Side-chain substitutions in an antibody Fv modelled against a thioredoxin family protein

An arginine flanked by two valines marked the site studied here, on a loop of a thioredoxin family protein from a Gemmatimonadales bacterium. Beside this loop lay a short helix bearing both aliphatic and charged side chains. The binder was an antibody Fv with a heavy chain (HC) and a light chain (LC), each numbered sequentially. All structures and effects came from computational prediction, and none was confirmed by experiment.

Target sequence: MAKRTVEVFTAGCALCDEAVEQVEQIACSSCDVTVHDLRTAAGLAKAKEYGVVRVPTVVVNGVIADCCRQGGINEATLRTLGVGLKVEA

Starting design: VH: QVQLQESGPGLVKPSQTLSLSCTVSGGSITSGASFWSWIRQYPGKGLEWIGYIYITGDTDYNPSLKSRITISQHTSENQFSLKLNSVTVADTAVYYCARSELTPYSGGAFDIWGQGTMVTVSS VL: QSVLTQPPSASGSPGQSVTISCTGTSSDFGRSNYVSWYQHHPGKAPKLIISENSNRPSGVPDRFSGSKSGNTASLTVSGLQAEDEAEYYCSSIISLMVSVFGGGTKLTVL

Predicted starting complex, target first:
């Protein structure tokens, strides 16, 4: 079954917690949501892979979403990228 | 408020190792999500990024210098260091340490710099 | 090696506006597409004046502004003052915290 990957990058800040909550509110069963903590080696390695340069950042199917510039989440942009939509298996 | 200060010898002979330290005050080098970089400027030329060390100890280096660089953290002294092996006159520069962060609005830019230290490589 | 291209010099009279360009290829800007600008007075530390293409850090006068369109970023200094005479560098991040700098522009206030 195909799933949309939604990856949230955090360093444990208040804005990061808000971003995780917002993504979880709009995600559905077709979304594979993962949270990466940049204070860990694994989180840093993932950030290098995608070119993430700030937190919070959301990556949808390997692409940095243009949702997230002013320290928050633009829900409409995430939904345009298909977050919250069922993906055909 | 975080401040950075470079220290090290001002004169190094060719083929020797350049060793510099950066002392961090007003904050810890292992807290948050900060990258601690070395950057240099050859006289009359532009800035060149050398490399960073991250709070986890992970490093990354400018590919043109990678074989000669070691950047290390010294947590008990709240310092990080640069070693550049086998120096030549081309390594004569002002060396800066700098911080970048993944905080909102900074975008990974270098928001805090040391004052710089001049290193001359000469026989 | 990626190199961002800036004019080597620029000039303007007090009160005028000057725009400094920073041009590269798409690969010179990396996945983030973020450009930062630094002001460097001789003998002092460089100072961050623009981050994320157009964001102005706290304490930077609002006469400094930045923009990016395609593969060209621009720094505009309006209401030019004598203390704005300095070297200006653009920078981009080609991968996580791997930075490249432009060649620098010497801004002269006439």
């Amino acid at each position: 079954m195909a799933k949309r990957t939604v990856e949230v990058f955090t360093a444990g800040c208040a804005l990061c917690d808000e971003a995780v909550e917002q993504v979880e509110q709009i995600a559905c069963s077709s979304c594979d949501v993962t949270v990466h903590d940049l204070r860990t080696a694994a989180g840093l390695a993932k950030a290098k892979e995608y070119g993430v340069v700030r937190v919070p950042t959301v990556v949808v199917n390997g692409v940095i979403a243009d949702c997230c510039r002013q320290g928050g989440i633009n829900e409409a942009t995430l939904r345009t990228l298909g977050v919250g939509l069922k993906v055909e298996a | 408020q975080v401040q950075l200060q470079e220290s090290g010898p001002g004169l190094v002979k060719p083929s020797q190792t350049l060793s510099l330290s950066c002392t961090v005050s007003g904050g810890s080098i292992t807290s948050g999500a900060s990258f601690w970089s070395w950057i240099r400027q050859y006289p009359g030329k532009g800035l060149e990024w050398i490399g960073y060390i991250y709070i986890t100890g992970d490093t990354d280096y400018n590919p043109s210098l990678k074989s000669r660089i070691t950047i290390s953290q010294h947590t008990s002294e709240n310092q990080f260091s640069l070693k550049l092996n086998s120096v030549t006159v081309a390594d004569t520069a002002v060396y800066y340490c700098a911080r970048s962060e993944l905080t909102p609005y900074s975008g990974g830019a270098f928001d805090i710099w040391g004052q710089g230290t001049m290193v001359t490589v000469s026989s | 090696q990626s190199v961002l291209t800036q004019p080597p010099s620029a000039s303007g009279s007090p009160g005028q506006s000057v725009t400094i360009s920073c041009t590269g290829t798409s690969s010179d800007f990396g996945r983030s597409n973020y450009v930062s600008w630094y002001q460097h007075h001789p003998g002092k530390a460089p100072k961050l004046i623009i981050s994320e293409n157009s964001n102005r850090p706290s304490g930077v006068p609002d006469r400094f502004s930045g923009s990016k369109s395609g593969n060209t970023a621009s720094l505009t200094v309006s209401g030019l003052q004598a203390e704005d005479e300095a070297e200006y560098y653009c920078s981009s991040i080609i991968s996580l915290m791997v930075s490249v700098f432009g060649g620098g522009t010497k801004l002269t206030v006439l």

In the starting model, HC CDR-H3 ran along the target loop formed by V53, R54 and V55, while CDR-H2 covered target L38 to K48. The LC met the helix and the same loop, with LC E52 forming a salt bridge to target R54. Each variant carried one substitution and was compared with the reference, the best design up to that point.

The first substitution was LC M97→F, in CDR-L3, where the methionine had no steady contact with the target. Predicted binding was unchanged relative to the reference. The phenylalanine reached target L44, A47, K48 and G51 to V53, while neighbouring LC L96 lost L44. The ring may have partly traded one contact for another, and the methionine was kept.

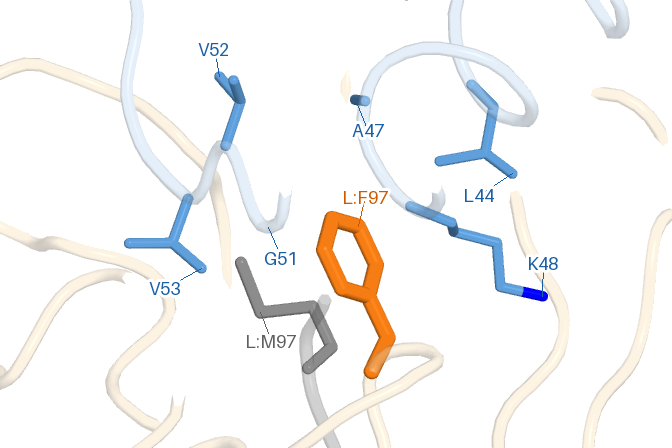
LC M97→F with target L44, A47, K48 and G51 to V53; the old side chain is gray, the new one orange and the target's residues blue. The close-ups each come from a single predicted structure, whose polar contacts are dashed; the description keeps to bonds found in a majority of the models.

HC P104→G removed a CDR-H3 proline that rested against target L15 and G71. Grafting it onto the reference left the modelled grip about the same. The glycine only grazed target R54, and HC Y105 lost its hydrogen bond to the backbone of target Q70. These peripheral contacts apparently contributed little.

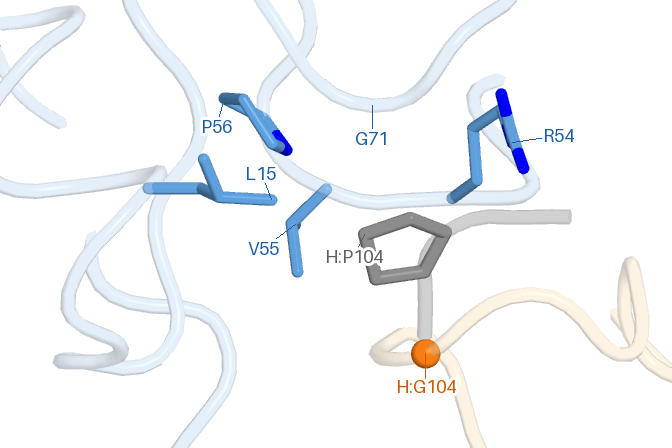
HC P104→G with target L15, R54, V55, P56 and G71.

HC L102→K replaced a CDR-H3 leucine that lay against target L38, V53 and R54 and shared a backbone hydrogen bond with V55. In this binder, the substitution sharply reduced predicted binding. The model could not place the variant with confidence, so its contacts could not be read. A positive charge was probably ill suited to a largely aliphatic surface bordered by an arginine.

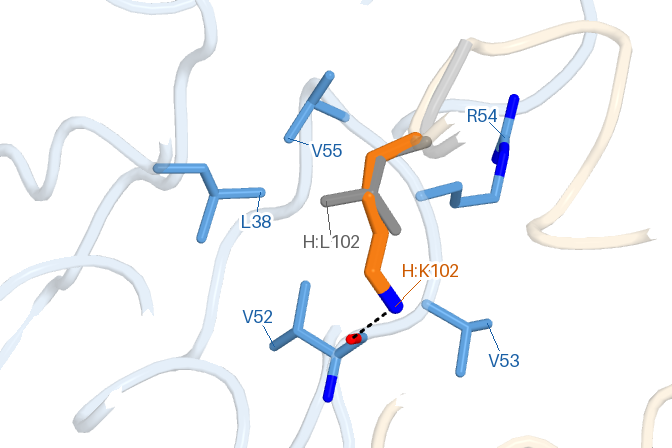
HC L102→K with target L38 and V52 to V55.

LC I93→Y altered a CDR-L3 residue in contact with target V53. By the model's reckoning, the variant was about as good a binder as the reference. The tyrosine found no stable contact, but LC L96 moved onto V53, and HC P104 exchanged target G71 for V55. A neighbour could seemingly cover for the isoleucine.

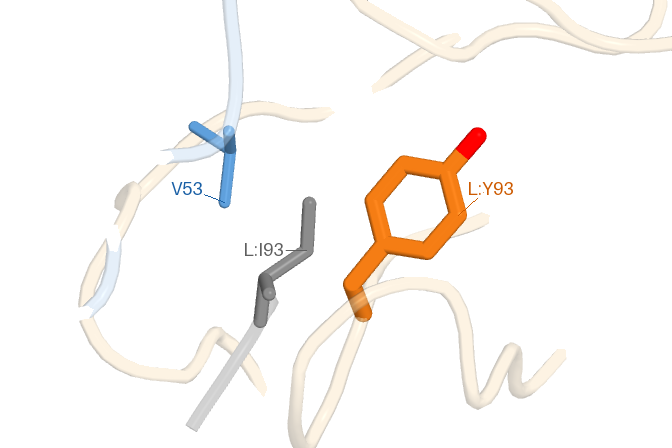
LC I93→Y with target V53.

HC G107→L added a side chain to a CDR-H3 glycine that only brushed target V53. Against the reference, the variant lost on predicted affinity. The leucine lay against target R54, and HC Y105 lost its hydrogen bond to target Q70. That bond had also disappeared with HC P104→G at no evident cost, so the contacts did not explain the decline. The starting design remained the reference.

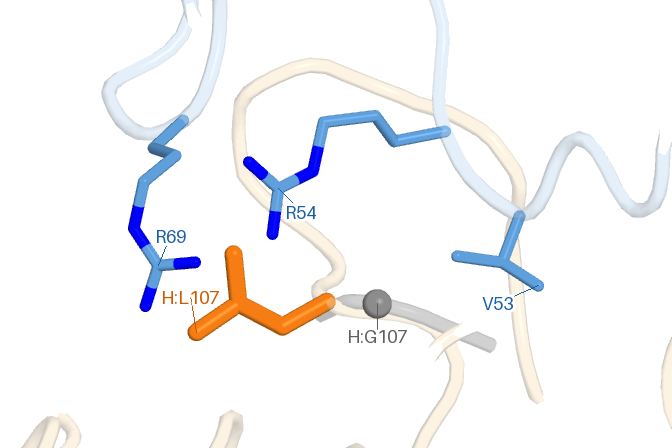
HC G107→L with target V53, R54 and R69.

HC G108→L changed the adjacent glycine, whose backbone was hydrogen-bonded to that of target V53. Predicted binding improved relative to the reference. The leucine settled against V53, and the loop rearranged. The backbone bond to target V55 passed from HC L102 to HC T103, while HC P104 gained a backbone bond to target R54 and contact with V55. Contacts with target Q70 and G71 were lost. Covering the valine and reseating the loop probably both helped, and this variant became the reference.

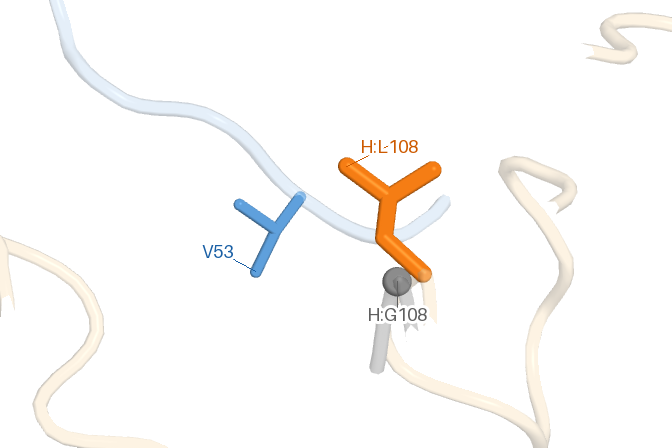
HC G108→L with target V53.

HC L102→Y was made on this new background, where the leucine still touched target L38, V53 and R54. Grafting it onto the reference tightened the modelled grip. The tyrosine kept those contacts, extended to target V52 and V55, and hydrogen-bonded to the V52 backbone. Elsewhere, HC D58 gained a salt bridge with target K48, while LC Y34 lost a hydrogen bond to target R69 and LC M97 left A47. A broad, uncharged ring likely filled this hydrophobic patch better than leucine. The variant, now carrying both CDR-H3 substitutions, became the reference.

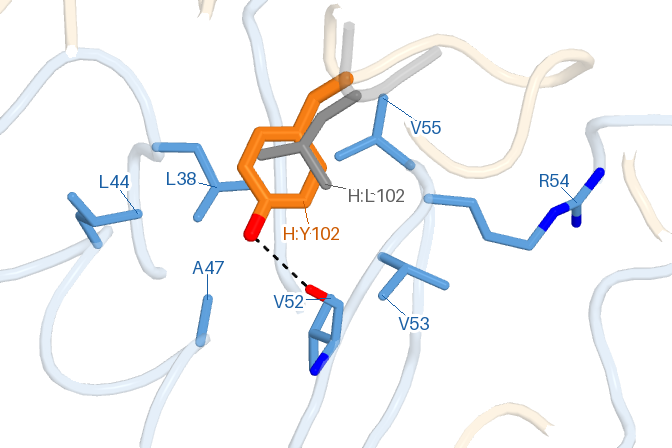
HC L102→Y with target L38, L44, A47 and V52 to V55.

HC Y54→L replaced a CDR-H2 tyrosine that lay across target L38 and L44 and hydrogen-bonded to the L38 backbone. In this binder, the substitution greatly reduced predicted binding. The leucine retained only L44. HC F35 and D58 also lost L44, and HC I55 lost target R39. A new salt bridge from HC D60 to target K48 and added LC contacts with V53 did not compensate. The tyrosine appeared to seat its neighbours as well as making contacts of its own.

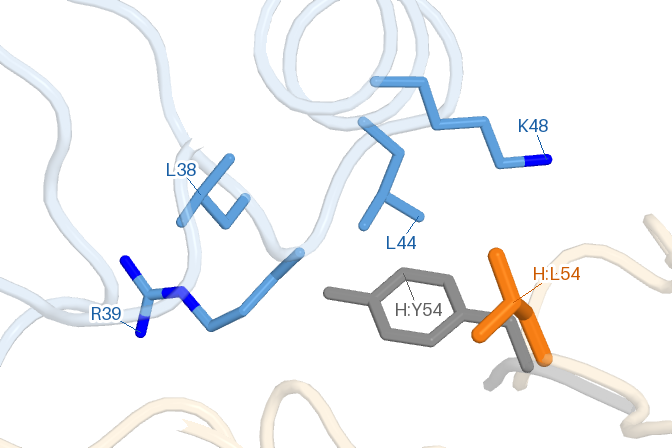
HC Y54→L with target L38, R39, L44 and K48.

HC G107→N returned to the glycine that skimmed target V53. By the model's reckoning, the variant bound about as well as the reference. The asparagine likewise made only glancing contact. LC I93 gained V53 as LC S32 lost it, and HC D60 paired with target K48. The polar side chain seemed to be accommodated without finding a partner.

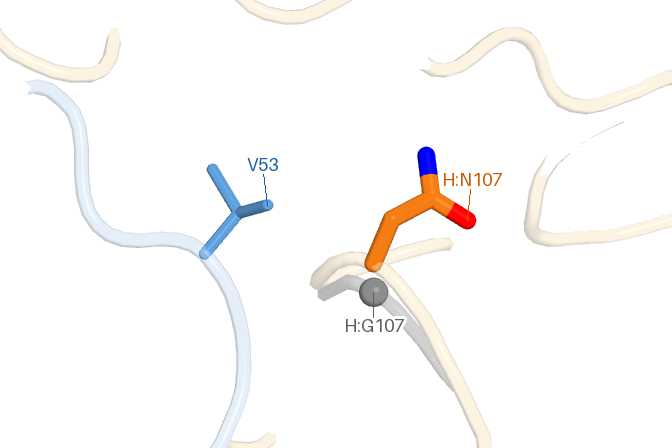
HC G107→N with target V53.

HC Y54→W put a larger ring in place of the tyrosine that engaged target L38 and L44. Against the reference, the variant lost on predicted affinity, though less severely than the leucine variant. Tryptophan preserved both contacts and the hydrogen bond to the L38 backbone. However, the salt bridge to target K48 shifted from HC D58 to D60, and LC Y34 and E52 no longer lay against target R54, despite added contacts with target L15 and V52. An aromatic hydrogen-bond donor seemed to suit the position, but the bulkier indole may have displaced the Fv.

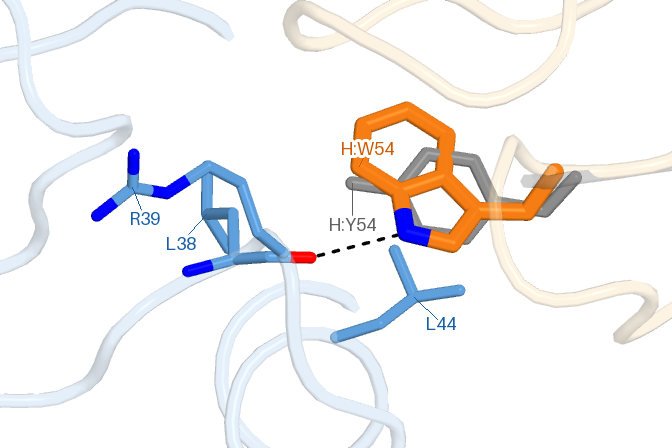
HC Y54→W with target L38, R39 and L44.

LC R31→L changed a CDR-L1 arginine that leaned on target Y50 and hydrogen-bonded to the backbone of target E49. Predicted binding was essentially level with the reference. The leucine gave up the hydrogen bond but touched Y50 and G51, while LC Y34 lost target R54. A bond at the end of the helix, probably exposed to water, was evidently replaceable by nonpolar contact.

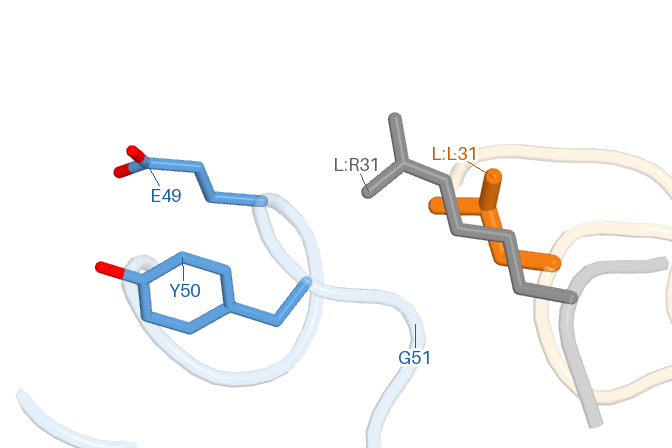
LC R31→L with target E49, Y50 and G51.

HC Y102→F removed the hydroxyl from the ring that spanned target L38 and V52 to V55 and bonded to the V52 backbone. Grafting it onto the reference left the modelled grip much as it was. The phenylalanine touched target L38, L44, V53 and V55 without the hydrogen bond, and LC M97 regained target A47. This suggested that the earlier gain owed more to the ring than to its hydroxyl. The tyrosine was retained.

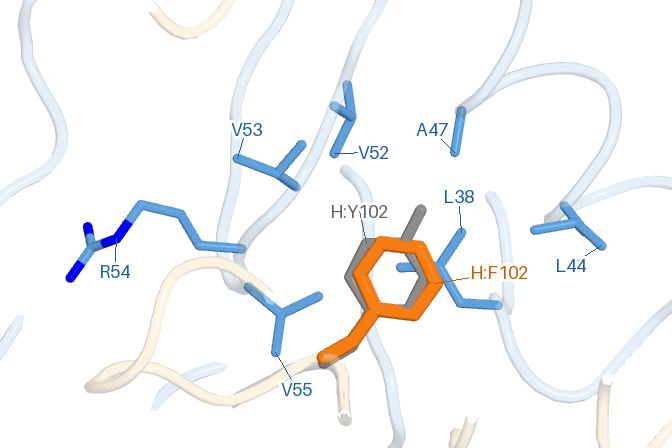
HC Y102→F with target L38, L44, A47 and V52 to V55.

LC E52→K reversed the charge of the CDR-L2 glutamate that lay against target R54 and formed a salt bridge with it. In this binder, the substitution did not appreciably alter predicted binding. The lysine sat close to the like-charged arginine, while HC D60 gained a salt bridge to target K48. The original pair may have been worth little, or the new one may have offset its loss.

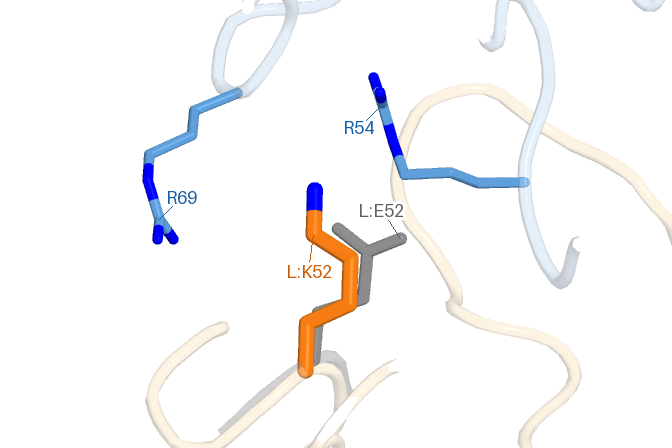
LC E52→K with target R54 and R69.

HC L108→R replaced the leucine that covered target V53. By the model's reckoning, the variant was about as strong a binder as the reference. The arginine also lay against V53, while HC D60 paired with target K48 and HC Y105 reached target L15. Its aliphatic stem probably stood in for the leucine, with the charge left in solvent.

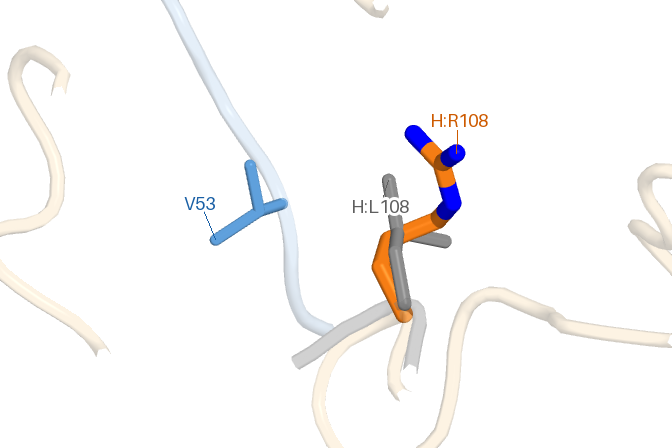
HC L108→R with target V53.

HC G107→V placed a branched side chain on the glycine at the edge of target V53. Against the reference, the variant roughly tied on predicted affinity. The valine touched target V53 and R54, and HC P104 and Y105 reached target C13 and L15, respectively. LC Y34 and E52 no longer lay against R54, so gains and losses may have cancelled. Leucine had been tested here on the starting design, and its poorer result could have reflected either its shape or that background.

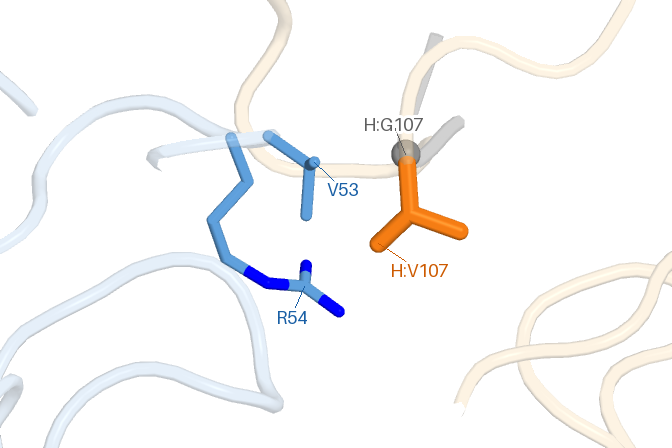
HC G107→V with target V53 and R54.

The best design overall carried HC G108→L and HC L102→Y. It was predicted to bind far better than the starting design, with moderate confidence in the modelled interface.

Final design: VH: QVQLQESGPGLVKPSQTLSLSCTVSGGSITSGASFWSWIRQYPGKGLEWIGYIYITGDTDYNPSLKSRITISQHTSENQFSLKLNSVTVADTAVYYCARSEYTPYSGLAFDIWGQGTMVTVSS VL: QSVLTQPPSASGSPGQSVTISCTGTSSDFGRSNYVSWYQHHPGKAPKLIISENSNRPSGVPDRFSGSKSGNTASLTVSGLQAEDEAEYYCSSIISLMVSVFGGGTKLTVL

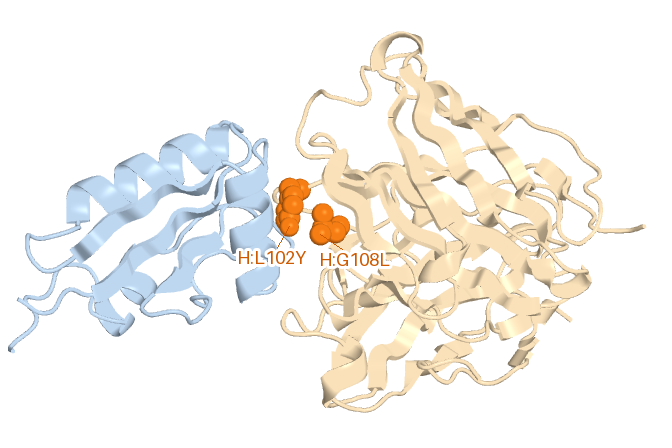
The whole final complex, with the target in pale blue, the binder in pale orange and the side chains that differ from the start as orange spheres.

Taken together, the predictions favored an interface carried by HC positions 54, 102 and 108. Position 102 called for an aromatic ring, tyrosine or phenylalanine, over target L38, V53 and V55. Position 108 called for a side chain able to cover target V53, with leucine and arginine serving alike. Position 54 did best with tyrosine, lying across target L38 and L44 and bonding to the L38 backbone. The substitutions to avoid were lysine at HC 102, leucine or tryptophan at HC 54 and, at least on the starting background, leucine at HC 107, where nothing tested surpassed glycine. HC 104 and the tested LC positions tolerated change without predicted gain. The modelled site thus rewarded well-fitted cover of its aliphatic residues more clearly than charge pairing with its arginine.